Designing a minibinder for a bacterial ATPase

How can a small helical protein hold on to a surface that is partly oily and partly charged? This site on a bacterial ATPase poses that problem: aromatic and aliphatic side chains lie near acidic loops and exposed backbone. A binder has to cover the nonpolar parts while offering partners to any polar groups it takes out of water.

Target sequence: MGEQVCTSLGARVDQTQARAGGTMSQTLRQVFEVYIRTTPDKLWETLTNGDLTKLYFFGGVARSDWKAGSAYEFVDEDGDTMHFGEVIESVAPRKLVYTFNAGYRSESDRDPASRVTYEIAPAGEACKLTVLHEHYAGETETSKGTFVGWNQILSGLKTLLETGRPLQLPSPEETPA

Starting binder, 75 residues: SKELEKARKKFKKDHEKLEKLFREMGGYISQREALLWDRQFRRMYKILQSPDFNEKDVKAFRRFERNFLKFIATK

Backbone model:
Amino acid sequence: MGEQVCTSLGARVDQTQARAGGTMSQTLRQVFEVYIRTTPDKLWETLTNGDLTKLYFFGGVARSDWKAGSAYEFVDEDGDTMHFGEVIESVAPRKLVYTFNAGYRSESDRDPASRVTYEIAPAGEACKLTVLHEHYAGETETSKGTFVGWNQILSGLKTLLETGRPLQLPSPEETPA
Amino acid sequence: SKELEKARKKFKKDHEKLEKLFREMGGYISQREALLWDRQFRRMYKILQSPDFNEKDVKAFRRFERNFLKFIATK
Repeated sequence: MGEQVCTSLGARVDQTQARAGGTMSQTLRQVFEVYIRTTPDKLWETLTNGDLTKLYFFGGVARSDWKAGSAYEFVDEDGDTMHFGEVIESVAPRKLVYTFNAGYRSESDRDPASRVTYEIAPAGEACKLTVLHEHYAGETETSKGTFVGWNQILSGLKTLLETGRPLQLPSPEETPA
Repeated sequence: SKELEKARKKFKKDHEKLEKLFREMGGYISQREALLWDRQFRRMYKILQSPDFNEKDVKAFRRFERNFLKFIATK
């Protein structure tokens, strides 16, 4: 059950069209589903506690009280913001909704805020985690990156929760030749 | 020294050119790669603005430039 996350995530991409001022815009939806051998409370803590997020979320330390209306950010080891936004909905340990602004992009190149939803459903000895990322600007440099990024993040999250040890991925600095 | 300030000025211009190229990479790089290189560009910017800029910083910038150019060549 929990092993299916390592290679074949239930990831998919959908688009919904909207028209404003004679220009078509499309919401790009990225959906990821994984099963993790853990409890809802442990999964929630691992998604929200910065001491744990740094172990699987590209070194990012989450900072927030995770209450609806509050700000949040993920910061790197230098203290610089990786991404940030506002918590829209927080129903521990079942559902978290927040906006996403790519702080790693310059402000002039940054997409309008996108939306991320985590849903946690018990599934016997496991939890099903659904991640939905809604990019209101459609397919962009950021959204292409987050599709790969979420797959890496969720693989690391599952590995950490099931083994107690972080998943080690090669650094881009160590890989290129 | 005058050689250090000459190098710093050159590297500021190089940094701007390389960062423009990085931002143009967009969908050719993963989120993890974008986060890594954004951090490296910010680190180099801080070094180039530092009043303590020195010969170790010259070597660090040249290594950063070589590594970034090698990275984009794989894309």

All structures and binding effects described here are computed predictions, not measurements. Every substitution is in the binder, and each mutant is made from, and compared with, the best design so far, called the incumbent.

1. Q: The binder's loop residue Ile29 only grazes the target's Gly145. What's the verdict on methionine in place of Ile29? A: Favourable: predicted binding improves greatly, and this mutant becomes the incumbent. Met29 also just grazes Gly145, but the binder's Trp37 now rests against the target's Glu173, and its Phe71 against Pro172. The unbranched side chain may let the binder settle differently, although local contacts do not explain so large a gain.

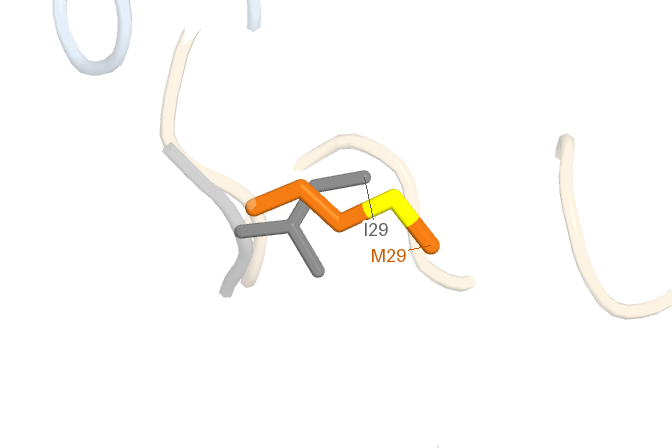
Methionine in place of Ile29, with no target residue near enough to draw; in close-ups the old side chain is gray, the new one orange and target residues blue. Throughout, dashed lines are the polar contacts of just the one model drawn; a bond that most other predictions lack is treated as absent in the text.

2. Q: Gln40, on the binder's second helix, lightly brushes the target's Glu173. Rank alanine in place of Gln40 against the incumbent: which is predicted to bind more strongly? A: The incumbent, which stays. Ala40 keeps a faint contact with Glu173. Elsewhere, the binder's Arg39 gains a salt bridge to the target's Glu77, while Arg23 loses its bridge to the target's Asp109. That loss may contribute, as may removing a polar group beside an acid.

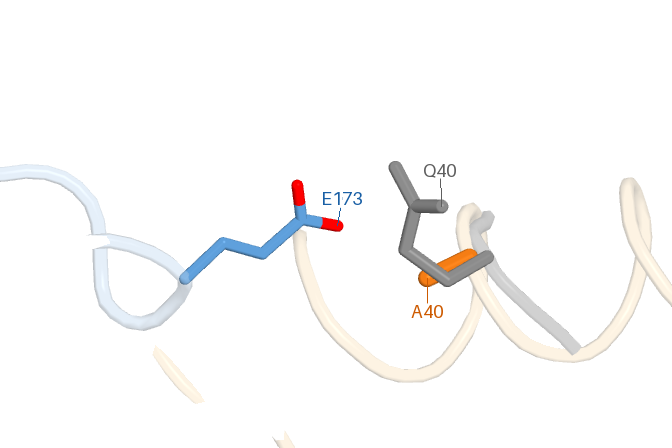
Alanine in place of Gln40, beside the target's Glu173.

3. Q: Arg23, on the first helix, hydrogen-bonds to the target's Ser108 and forms a salt bridge with its Asp109. Verdict on histidine in place of Arg23? A: Strongly detrimental in the prediction, so the incumbent stands. His23 merely leans on the target's Ser106. Histidine is shorter and mostly uncharged at neutral pH, which probably prevents it from reproducing arginine's polar contacts.

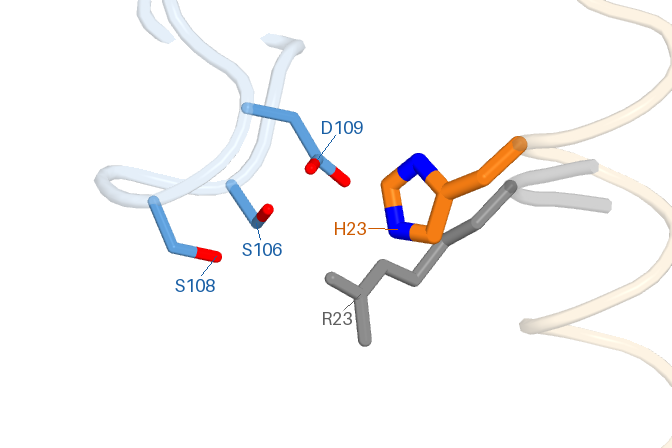
Histidine in place of Arg23, with the target's Ser106, Ser108 and Asp109.

4. Q: On the second helix, Arg32 lies against the target's Phe58 and Leu169 and hydrogen-bonds to the backbone of Leu169 and Pro170. Leu35 contacts the target's Phe58, Met82 and Tyr104. Is a mutant with lysine in place of Arg32 and isoleucine in place of Leu35 a better binder? A: No, it is predicted to be far poorer and is dropped. No reliable bound arrangement emerges. Lysine keeps the charge but lacks arginine's flat, multiply hydrogen-bonding tip, a possible cause, though this mutant cannot separate the substitutions.

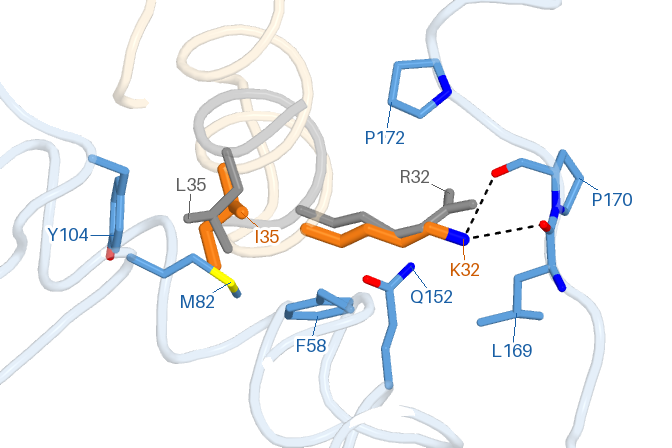
Lysine in place of Arg32 and isoleucine in place of Leu35, near target residues including Phe58, Met82, Tyr104, Leu169 and Pro170.

5. Q: Arg23 engages the target's Ser108 and Asp109, and Ala34, on the second helix, sits against the target's Tyr104. Do glutamine in place of Arg23 and serine in place of Ala34 impair binding? A: Yes, predicted binding is severely impaired, and neither is kept. The model cannot place this mutant with confidence. Glutamine has no charge to offer Asp109, and serine puts a hydroxyl at a nonpolar contact; either could be responsible.

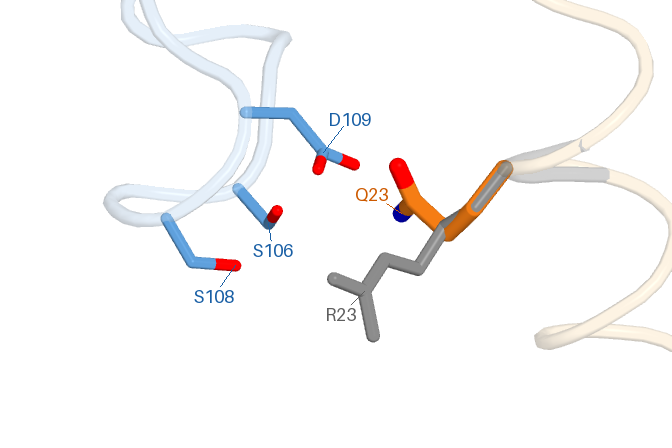
Glutamine in place of Arg23, laid onto the earlier design's pose near the target's Ser106, Ser108 and Asp109.

6. Q: Leu35 nestles against the target's Phe58, Met82 and Tyr104, while Ile47, farther along the second helix, has no lasting target contact. What's the verdict on isoleucine in place of Leu35 with leucine in place of Ile47? A: Favourable: computed binding improves, and both are carried forward. Ile35 meets the same residues, and Leu47 stays clear of the target. The binder's Arg32 gains contact with the target's Gln152, and its Trp37 with Pro172. A subtle adjustment of the helix could be at work, but neither substitution can be credited alone. That Ile35 is tolerated here casts suspicion on Lys32 in mutant 4.

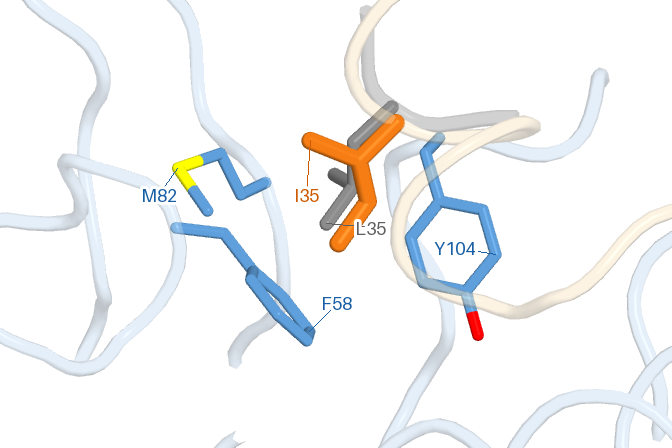
Isoleucine in place of Leu35, with the target's Phe58, Met82 and Tyr104.

7. Q: Ala34 touches the target's Tyr104. Arg42, on the same helix, lies against the target's Asp80 and hydrogen-bonds to its Gly103 backbone. Rank aspartate in place of Ala34 plus lysine in place of Arg42 against the incumbent: which looks stronger? A: The incumbent is predicted to bind far more strongly and remains. Asp34 still touches Tyr104 and adds a salt bridge to the target's Arg105, but Lys42 only skims Asp80 and Gly103. The binder's Arg23 also loses its bonds to Ser108 and Asp109. The new ion pair apparently cannot repay these losses.

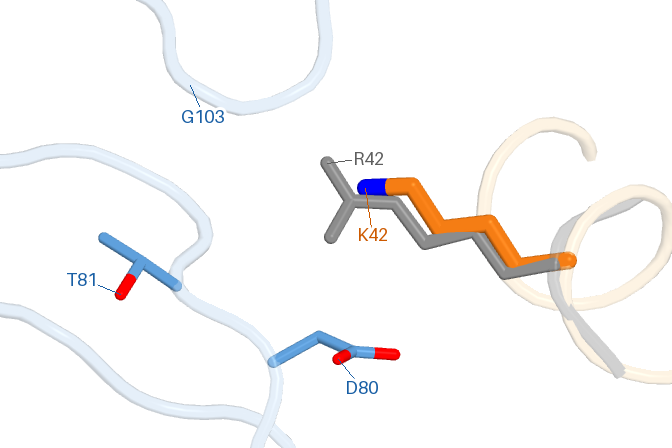
Lysine in place of Arg42, with the target's Asp80, Thr81 and Gly103.

8. Q: Glu24, on the first helix, grazes the target's Glu141, and Leu36, on the second, rests on the target's Pro172. Verdict on arginine in place of Glu24 and valine in place of Leu36? A: Predicted to be beneficial, giving a new incumbent. Arg24 still only grazes Glu141, while Val36 contacts both Pro172 and Glu173. The binder's Arg42 gains a salt bridge to the target's Asp76 but releases Gly103, and Arg32 loses Gln152. Reversing a negative charge near an acid may help, as may valine's fit; their shares are unknown.

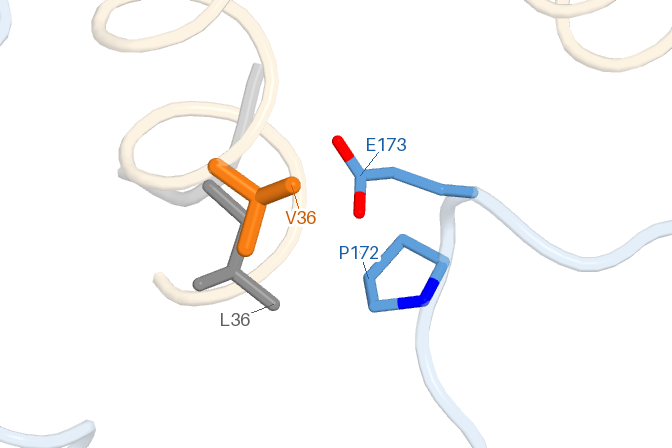
Valine in place of Leu36, with the target's Pro172 and Glu173.

9. Q: Arg23 now bonds to the target's Ser106, Ser108 and Asp109, and the loop residue Gly26 makes a backbone hydrogen bond to the target's Arg105. Is a mutant with alanine in place of Arg23 and arginine in place of Gly26 a better binder? A: No, it is modelled as much poorer and is set aside. Its position on the target is uncertain. Alanine cannot make Arg23's side-chain bonds, and Arg26 would bring positive charge near Arg105, so both are plausible causes.

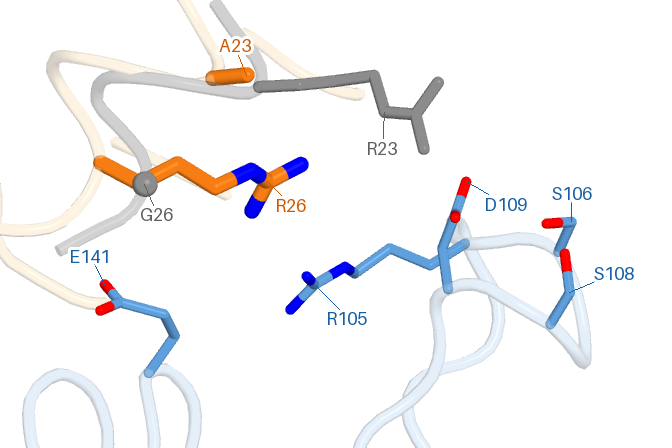
Alanine in place of Arg23 and arginine in place of Gly26, near the target's Arg105, Ser106, Ser108, Asp109 and Glu141.

10. Q: Arg32 lies along the target's Phe58 and Leu169 while bonding to the backbone of Leu169 and Pro170. Does leucine in place of Arg32 impair binding? A: Yes, predicted binding falls sharply, and the incumbent is retained. Leu32 touches the target's Phe58 and Pro172, but the backbone hydrogen bonds and Leu169 contact vanish. This lone substitution suggests that nonpolar contact is not enough here: the target's backbone carbonyls seem to need a donor.

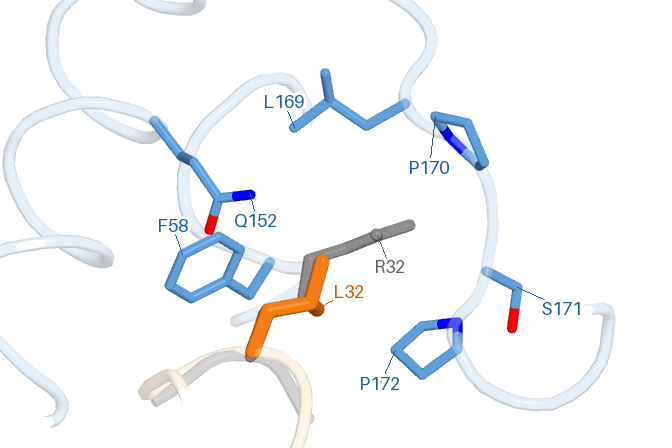
Leucine in place of Arg32, with target residues including Phe58, Leu169, Pro170 and Pro172.

11. Q: Arg24 is at the fringe of the target's Glu141, and Gln40 now lies against the target's Glu173 and hydrogen-bonds to it. What's the verdict on tyrosine in place of Arg24 and lysine in place of Gln40? A: Unfavourable, with far weaker predicted binding; both are discarded. Lysine beside glutamate looks attractive on paper, yet no dependable complex emerges. Without contacts to inspect, it is unclear whether losing Arg24's charge or Gln40's amide matters more.

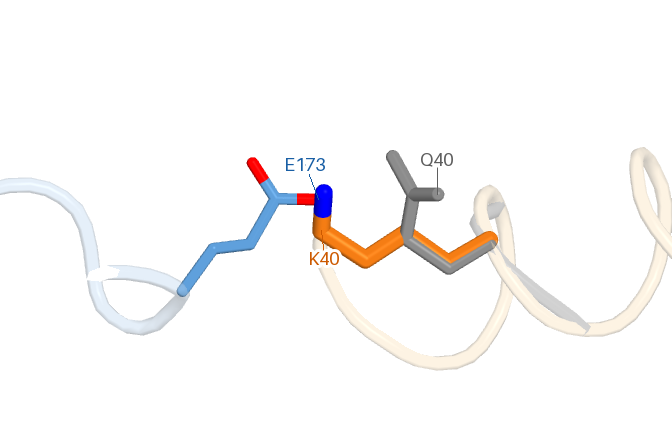
Lysine in place of Gln40, laid onto the earlier design's pose beside the target's Glu173.

12. Q: On the second helix, Gln31 fits among the target's Phe58, Tyr104, Thr146 and Gly149, and its backbone bonds to that of Gly145. Arg43 forms salt bridges with the target's Glu77 and Asp78. Rank threonine in place of Gln31 plus asparagine in place of Arg43 against the incumbent: which looks stronger? A: The incumbent, by a wide predicted margin, so it stays. The mutant finds no convincing seat on the target. Short, branched threonine may underfill the pocket, and neutral asparagine cannot form salt bridges.

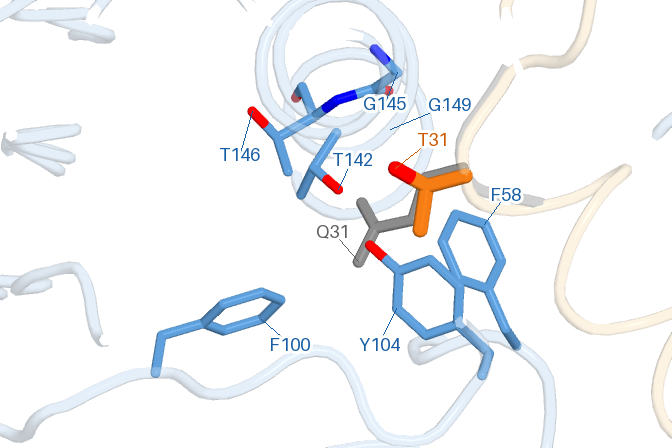
Threonine in place of Gln31, among target residues including Phe58, Phe100, Tyr104, Gly145, Thr146 and Gly149.

13. Q: Arg24 brushes the target's Glu141, while Arg32 contacts the target's Phe58 and bonds to the backbone at Leu169 and Pro170. Verdict on glutamine in place of Arg24 and aspartate in place of Arg32? A: Highly detrimental by prediction, and neither is adopted. The bound geometry is unresolved. Aspartate would offer negative charge to carbonyls that accept hydrogen bonds, making it the likelier cause, though Gln24 may contribute.

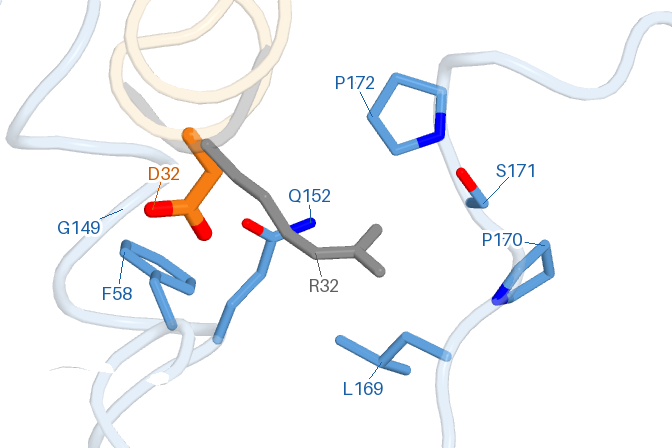
Aspartate in place of Arg32, laid onto the earlier design's pose near target residues including Phe58, Leu169 and Pro170.

14. Q: Arg32 holds its contacts with the target's Phe58, Leu169 and Pro170, and Phe71, on the third helix, just reaches the target's Pro172. Is a mutant with leucine in place of Arg32 and tyrosine in place of Phe71 a better binder? A: No, it is expected to be far poorer, leaving the incumbent in place. Leu32 again meets Phe58 and Pro172 without the backbone bonds, Tyr71 remains marginal, and the binder's Arg39 loses contact with the target's Asp78. Given mutant 10, Leu32 probably suffices to explain this.

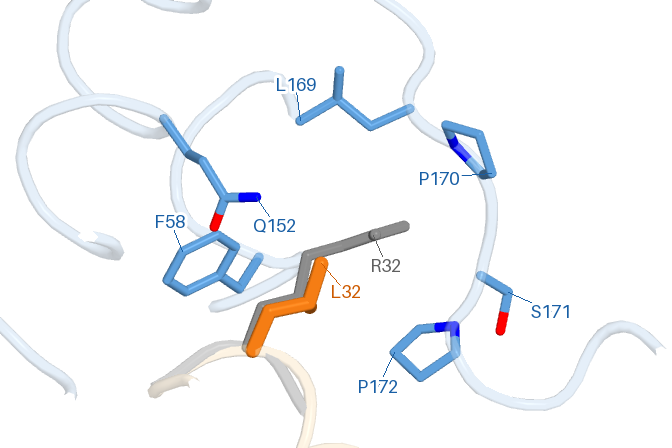
Leucine in place of Arg32, near target residues including Phe58, Leu169, Pro170 and Pro172.

15. Q: Gly26 bonds through its backbone to the target's Arg105. Does histidine in place of Gly26 impair binding? A: No; predicted binding is left about the same, and the incumbent keeps its glycine. His26 hydrogen-bonds to Arg105 and lies against both it and the target's Glu141. The loop seems to have room for a side chain, though the added contact brings no evident gain.

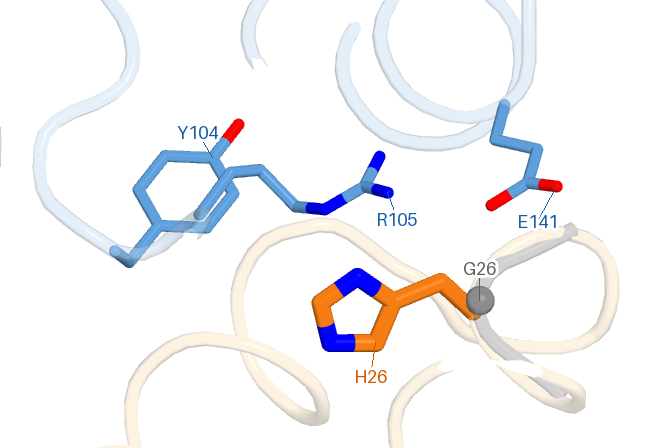
Histidine in place of Gly26, with the target's Tyr104, Arg105 and Glu141.

16. Q: Gln40 both touches and hydrogen-bonds to the target's Glu173. What's the verdict on asparagine in place of Gln40? A: Neutral. Predicted binding is essentially unchanged, and Gln40 stays. The shorter Asn40 gives up the close packing but preserves the hydrogen bond. Together with the alanine result, this suggests that the amide matters more than its exact reach.

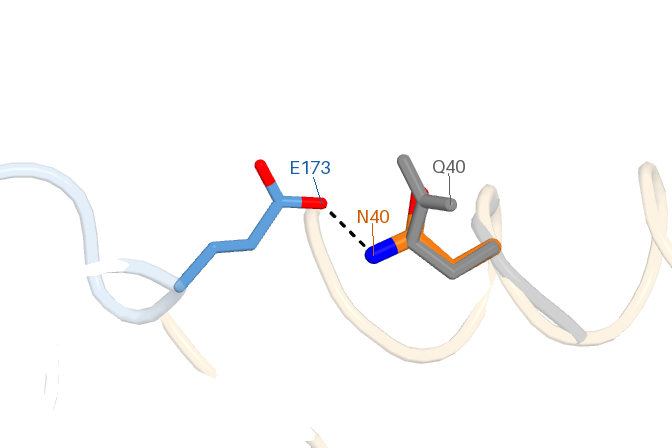
Asparagine in place of Gln40, beside the target's Glu173.

17. Q: The loop residue Ser30 sits against the target's Val148, and Arg39, on the second helix, lies along the target's Asp76 and Asp78. Rank asparagine in place of Ser30 plus glutamine in place of Arg39 against the incumbent: which looks stronger? A: The incumbent is computed to bind much more strongly and is kept. No trustworthy placement is found for the mutant. Gln39 removes positive charge beside an acidic loop, and Asn30 may crowd Val148, but these effects cannot be told apart.

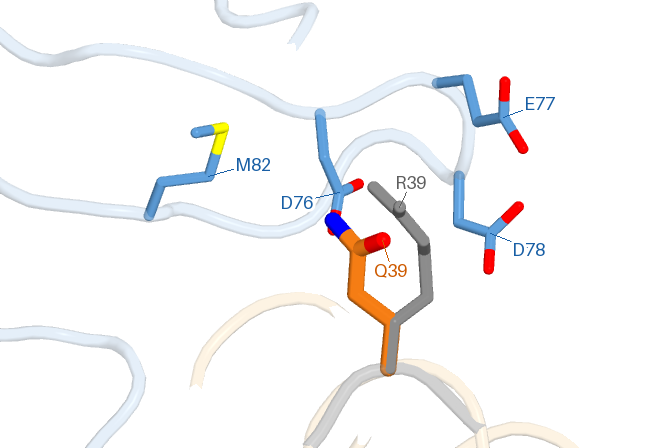
Glutamine in place of Arg39, laid onto the earlier design's pose near the target's Asp76, Glu77, Asp78 and Met82.

18. Q: Gln31 occupies the pocket lined by the target's Phe58, Tyr104, Thr146 and Gly149, with a backbone bond to Gly145. Asp38, on the same helix, lies against Tyr104. Verdict on methionine in place of Gln31 and alanine in place of Asp38? A: Beneficial in the prediction, and both are kept. Met31 retains the backbone bond and most neighbours, trading Gly149 for the target's Phe100, while Ala38 only grazes Tyr104. A long nonpolar chain plausibly suits this aromatic pocket, and removing an acid near the target's acidic loop may also help. Neither is tested alone.

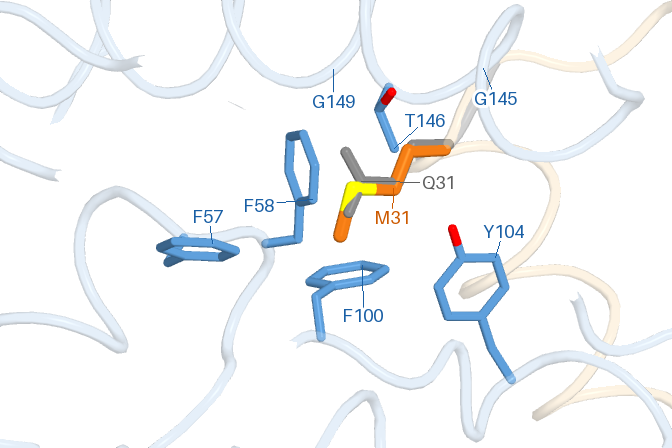
Methionine in place of Gln31, among target residues including Phe57, Phe58, Phe100, Tyr104, Gly145 and Thr146.

Mutant 18 is the best design overall, with a confidently modelled interface and far better predicted binding than the start. It carries Arg24, Met29, Met31, Ile35, Val36, Ala38 and Leu47.

Final binder: SKELEKARKKFKKDHEKLEKLFRRMGGYMSMREAIVWARQFRRMYKLLQSPDFNEKDVKAFRRFERNFLKFIATK

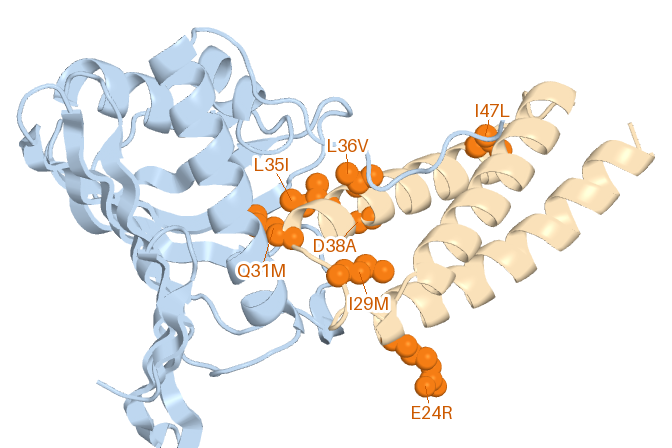
The whole final complex, with the target pale blue, the binder pale orange and side chains that differ from the start as orange spheres.

What does this target want from a binder? The predictions favour a nonpolar centre on the second helix: methionine at binder position 31 among the target's Phe58, Phe100 and Tyr104, alanine at 34 against Tyr104, an aliphatic chain at 35 against Met82 and Tyr104, and valine at 36 against Pro172. Methionine at 29 brings a large predicted gain despite little direct contact.

Around that centre, they favour arginine at binder position 23 for the target's Ser106, Ser108 and Asp109, and at 32 for the backbone of Leu169 and Pro170. These are the best-supported requirements, since each suffers from a lone substitution. Binder arginines at 39, 42 and 43 face the target's acidic stretch from Asp76 to Asp80, though the evidence for them comes from paired substitutions. Position 40 prefers an amide for the target's Glu173, while 26 accepts glycine or histidine.

The predictions argue against replacing these arginines, even with lysine where it is tried, against trading Arg32's hydrogen bonds for nonpolar contact, and against cutting position 40 back to alanine. Mutants with serine or aspartate at 34, or threonine at 31, also fare poorly in the models, although each carries another substitution that could be the cause.